# Sequence changes in a nanobody against a Butyrivibrio transcriptional regulator

The target is a winged helix-turn-helix transcriptional regulator from Butyrivibrio.

Target sequence: MELSDILFKFDDMLDDFVYKKIWSSLSKQDKEVVLAIKKDETKVSEICKKTGMTFSIFSRYRDRLIKRGIIMSSGHGYVSLLLPRFEIVANTYV

Starting nanobody, numbered sequentially along the chain: QVQLVESGGGLVQAGGSLRLSCAASGRTFSIFAMGWFRQAPGKERESVAAILLSLGLTHYADSVKGRFTISRDNSKNTVYLQMNSLKPEDTAVYYCAALAGIPGRPGEYIDYWGQGTQVTVSS

Every structure and outcome here is a computed view of the interface, not a laboratory measurement.

1. Following G101Y, the complex is predicted to be much less stable. In the binder's CDR3, G101 only grazes target M72 and L82. The tyrosine mutant cannot be placed reliably, so there are no new contacts to explain the loss. The starting design remains the running best.

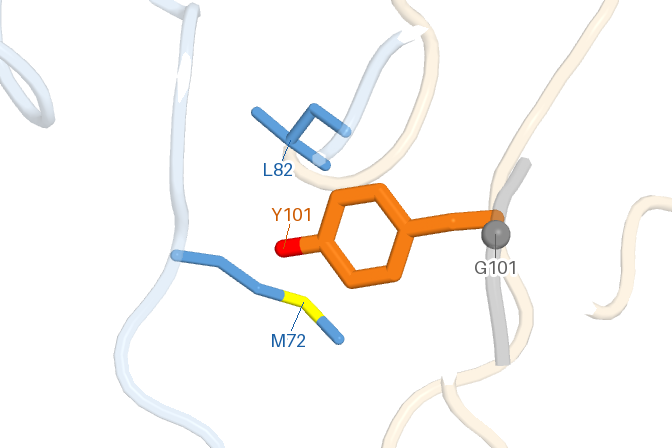
G101Y beside target M72 and L82, with the old side chain gray, the new one orange and target residues blue. Only one of the repeated predictions is pictured each time, with dashes for its possible hydrogen bonds; the description keeps to bonds found in a majority of the models.

2. Swapping in F32L, L55V and H59D is expected to give a stronger binder. In CDR2, H59 lies against target K9 and M13; aspartate keeps M13 and forms a salt bridge with K9. Binder L32 retains target L82 and L83 but gives up L14 and P84, while V55 still meets target K21 and I22. The charge pair plausibly helps, though no change is isolated. All three carry forward.

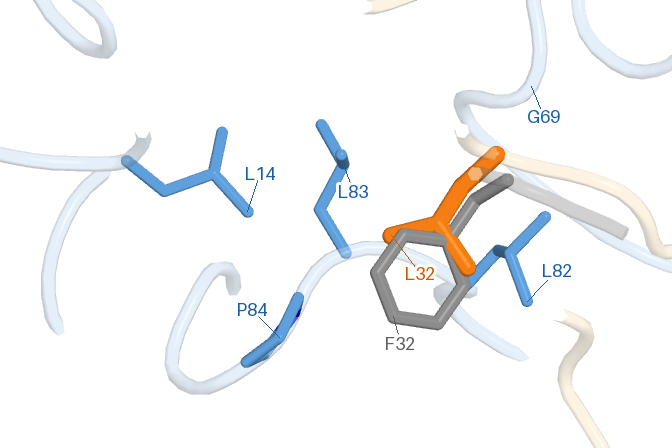
F32L among target L14, G69, L82, L83 and P84.

3. A33M would seem to leave predicted affinity higher. This CDR1 alanine reaches only target F10, whereas methionine spans L3, I6, L7 and F10 along one helical face. The binder shifts, and its S54 loses a hydrogen bond to target R68, but the fuller hydrophobic coverage probably outweighs that. M33 joins the running best.

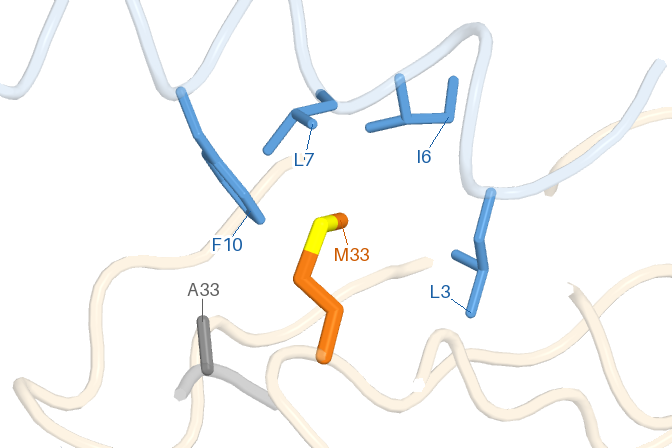
A33M against target L3, I6, L7 and F10.

4. With D59E engineered in, the nanobody is modelled as a far looser partner. Binder D59 pairs with target K9 and rests on F10. Glutamate keeps the charge, so its extra length may be the trouble, but no dependable pose emerges to check this. Aspartate stays.

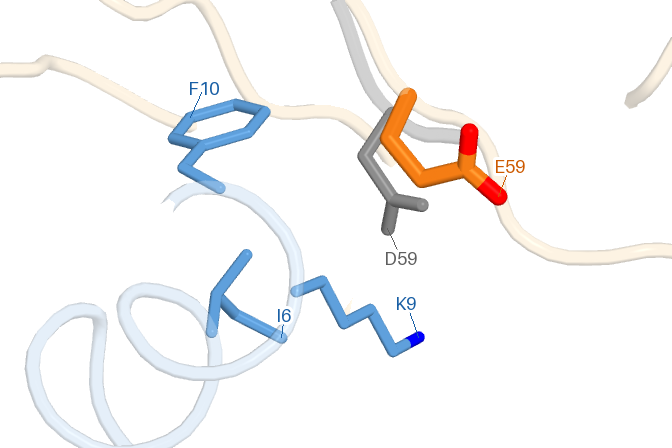
D59E overlaid on the earlier design's pose, near target I6, K9 and F10.

5. The computed outcome of L57Y with L99I is a large loss of engagement. Binder L57 in CDR2 covers target F10 and M13, and L99 in CDR3 covers target L3, S4 and L7. A bulky ring or a branch nearer the backbone could spoil that fit, but the mutant's placement is uncertain and neither change can be singled out. Both leucines remain.

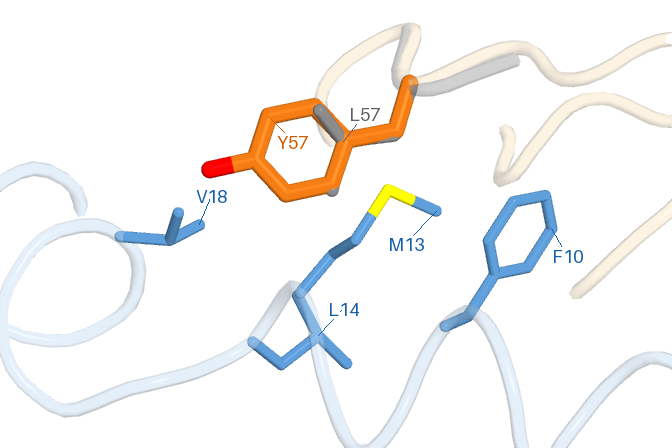
L57Y overlaid on the earlier design's pose, near target F10, M13, L14 and V18.

6. F29D with E108K is predicted to strengthen binding. In CDR1, F29 leans on target I66 and K67; aspartate instead hydrogen-bonds to the backbone of target S73. Binder S30 and P103 also pick up target M72. Position 108 in CDR3 has no lasting contact before or after, so any contribution is presumably indirect. Both changes are kept.

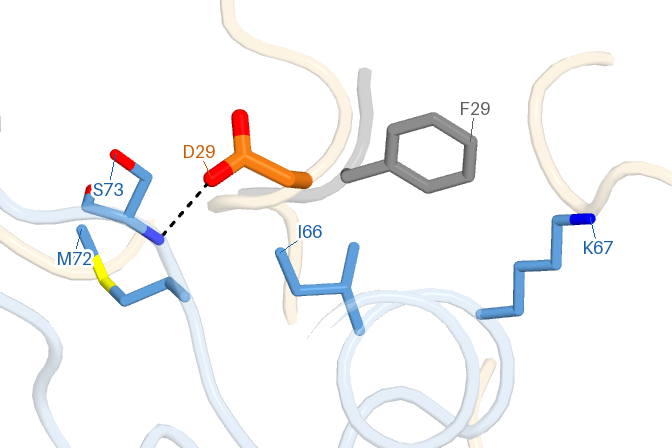
F29D with target I66, K67, M72 and S73.

7. Following D59P, G104M and D111N, the modelled complex is much less stable. Proline forfeits the salt bridge to target K9, and M104 loses glycine's backbone hydrogen bond to target E41. In CDR3, D111 hydrogen-bonds to target S4 and the backbone of L3 and S4, whereas N111 simply touches target I6 in a shifted pose. Any of these losses could matter, and the mutant is dropped.

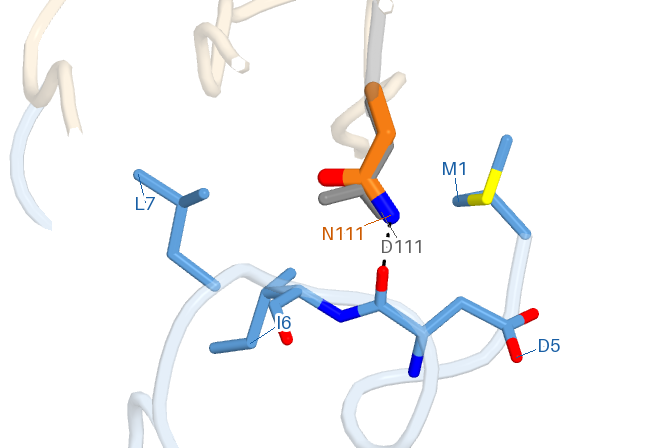
D111N near target M1, D5, I6 and L7, with the old binder overlaid on the new pose.

8. Swapping in I31P and P106R gives a predicted binder about as good as the running best. Either residue at CDR1 position 31 merely brushes target L82. In CDR3, arginine keeps proline's contacts with target K39 and D40, adding a hydrogen bond to the K39 backbone and a salt bridge to E87. Binder R27 and D29 lose their bonds to target S73, however, perhaps cancelling the gain. Neither change is kept.

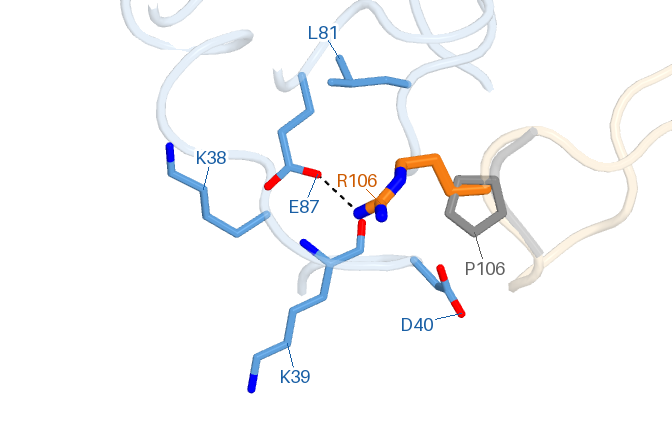
P106R with target K38, K39, D40, L81 and E87.

9. Together, L32Y, D59H and D111E leave computed affinity far lower. Binder Y32 adds target L7 to the L82–P84 contacts, but H59 touches target K9 without a salt bridge, and E111 trades aspartate's hydrogen bonds for simple contact with target L3. The extra packing apparently cannot repay the polar losses. The running best stands.

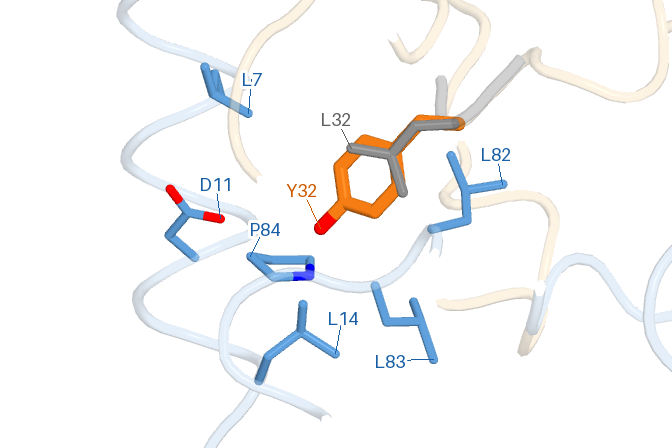
L32Y among target L7, D11, L14, L82, L83 and P84.

10. If M33V goes in, the target is expected to find the nanobody a much looser partner. Methionine reaches target L3, L7 and F10, while valine, like the original alanine, reaches only F10. This suggests that the position needs length as well as hydrophobicity. M33 stays.

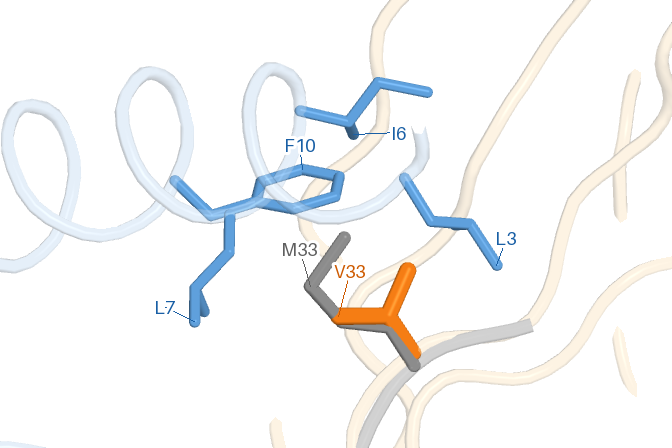
M33V against target L3, I6, L7 and F10.

11. For A50V with Y109D, the predicted result is a large loss. Binder A50 in CDR2 sits against target F10, where valine may be crowded. Y109 in CDR3 contacts target L7 and hydrogen-bonds to the L82 backbone, a job for which a short, charged aspartate seems ill suited. Without a trustworthy pose these remain guesses, and both changes are discarded.

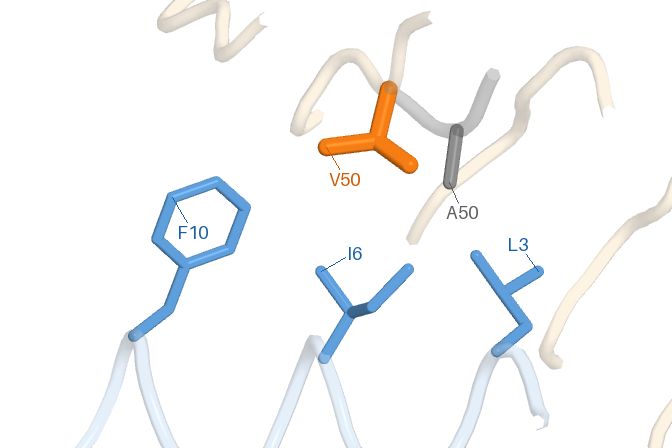
A50V beside target L3, I6 and F10.

12. L32F, A50G and I51L are expected to weaken binding greatly. Binder F32 adds target G69 to leucine's contacts, but G50 loses alanine's close fit with target F10, and position 51 stays marginal. The pose moves, taking binder M33 off target L3 and L7. Disturbed packing on that helix is a likely cause, though it cannot be assigned to one change. None is kept.

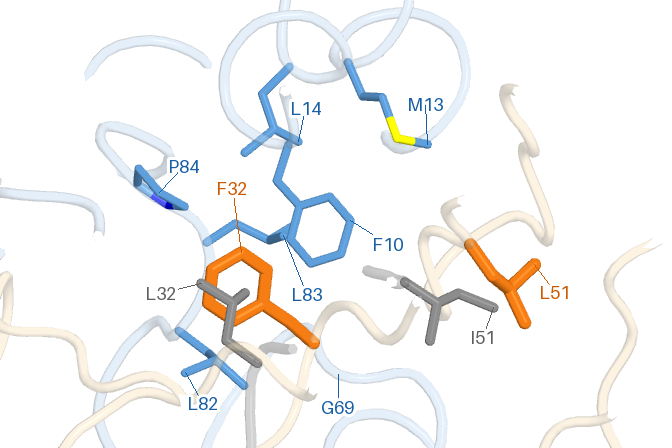
L32F and I51L with target F10, M13, L14, G69, L82, L83 and P84.

13. After L99G, G101I and P103T, the complex is computed to be far less stable. These CDR3 changes remove the leucine lying on target L3, S4 and L7, add bulk near M72 and L82, and replace the proline touching M72 and S74. Packing and loop shape may both suffer, but the mutant's position is too uncertain to tell. The running best holds.

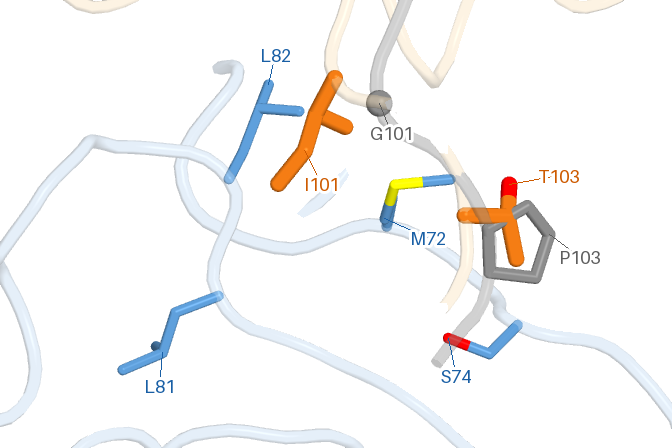
P103T and G101I near target M72, S74, L81 and L82.

14. Swapping in M34E makes a much weaker binder in the prediction. This CDR1 residue only skims the target, at L3 before and I6 after, so its own contacts explain little. Position 34 usually points into a nanobody's core, where a charge could distort the fold; that might be why binder D29, F37 and K76 lose contacts. M34 remains.

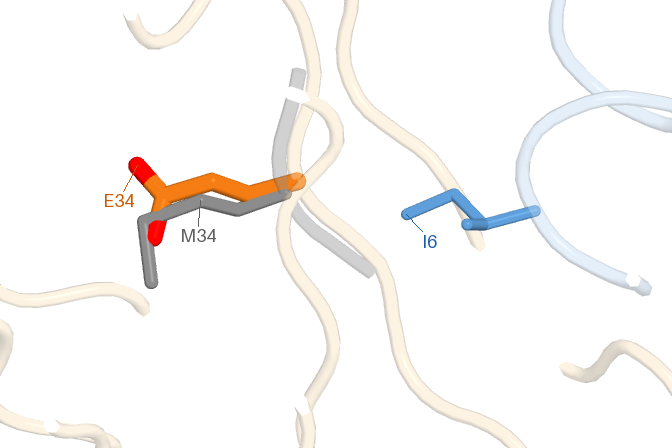
M34E near target I6, with the old binder overlaid on the new pose.

15. A50M with S54L leaves modelled affinity far lower. Both CDR2 residues reach further: M50 adds target I6 to F10, and L54 meets target R68, I70 and L83 in place of G69. Yet binder L32 loses target L83, and S30 and K76 also lose contacts. The added bulk may displace existing interactions, and the pair is dropped.

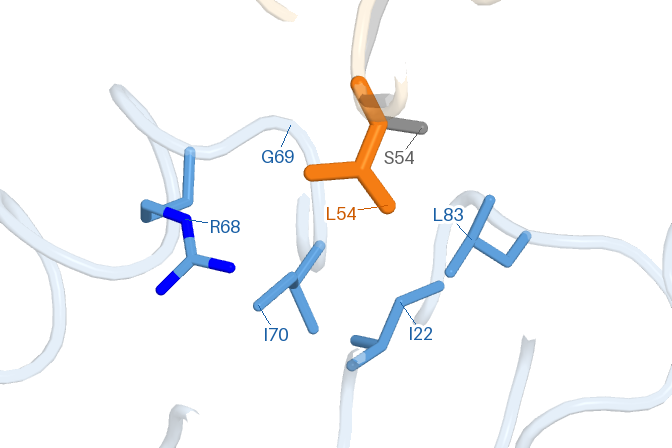
S54L among target I22, R68, G69, I70 and L83.

16. With G101Y and G104N engineered in, the nanobody is predicted to be a tighter partner. Where G101 hardly reaches the target, tyrosine lies across D40, M72, S80 and L82 and hydrogen-bonds to D40. Binder N104 loses the backbone bond to target E41, while G107 gains one to target D40. G101Y alone fares very badly in mutant 1, so its fit probably depends on N104, the intervening changes, or both. This becomes the running best.

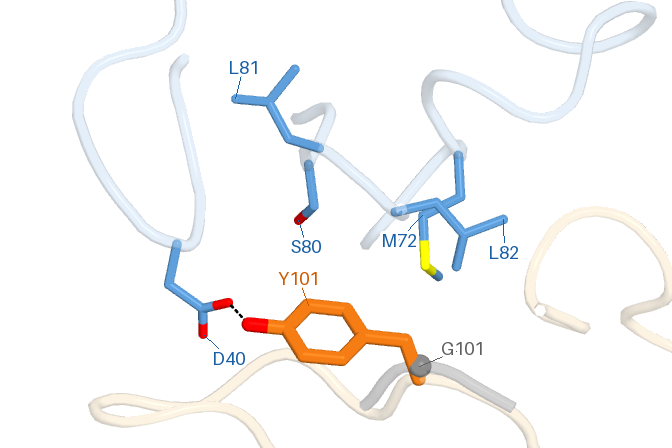
G101Y with target D40, M72, S80, L81 and L82.

17. The predicted outcome of P103S is a large loss of engagement. Binder P103 rests on target E41 and S74, while serine finds no stable contact. Hydrogen bonds from binder G107 to target D40 and from Y109 to target L82 also disappear, suggesting that proline helps hold CDR3 in shape. P103 stays.

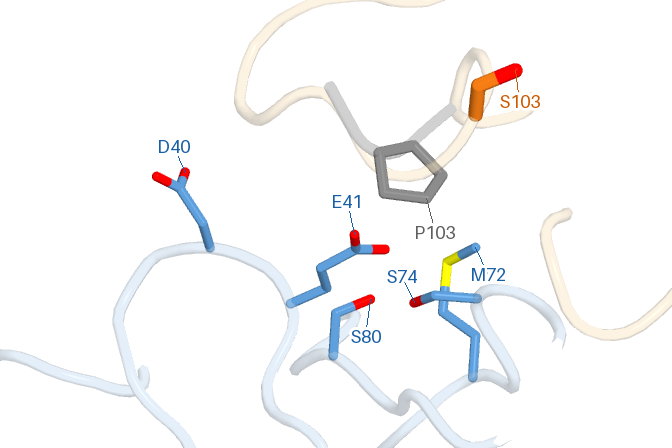
P103S near target D40, E41, M72, S74 and S80.

The overall best is mutant 16, which carries F29D, F32L, A33M, L55V, H59D, G101Y, G104N and E108K and is predicted to bind far better than the starting design.

Final sequence: QVQLVESGGGLVQAGGSLRLSCAASGRTDSILMMGWFRQAPGKERESVAAILLSVGLTDYADSVKGRFTISRDNSKNTVYLQMNSLKPEDTAVYYCAALAYIPNRPGKYIDYWGQGTQVTVSS

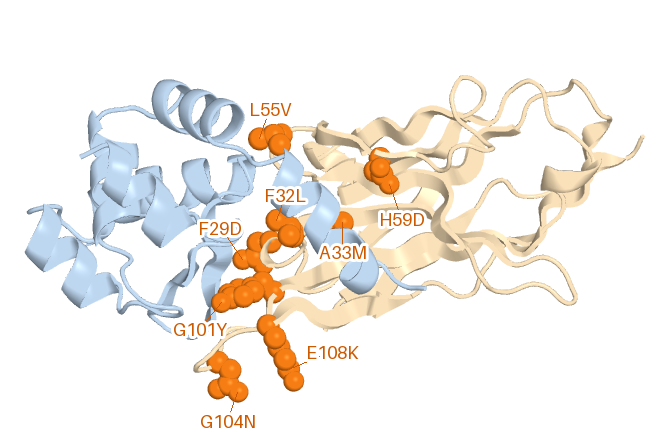
The final complex, with the target pale blue, the binder pale orange and side chains that differ from the start as orange spheres.

For this target, the predictions favor hydrophobic coverage of its L3, L7, F10 and M13. The clearest preference is a long, flexible side chain at binder position 33, accompanied by leucines at 57 and 99, a small alanine at 50 and tyrosine at 109. On the target's strands and nearby loops, they favor binder L32 against L82–P84, a rigid proline at 103 and, in a suitable sequence background, tyrosine at 101.

Short acidic side chains supply the favored polar anchors: binder D59 for target K9, D111 for the helix start at target L3 and S4, and D29 for the target S73 backbone. The evidence for the latter two comes only from combined changes.

The predictions argue against shortening binder M33, lengthening D59, putting glutamate at 34 or swapping P103 for serine. Less directly, they disfavor resizing A50 or replacing L99 or D111. Extra contacts at one position are no assurance of a predicted gain when established ones are lost elsewhere.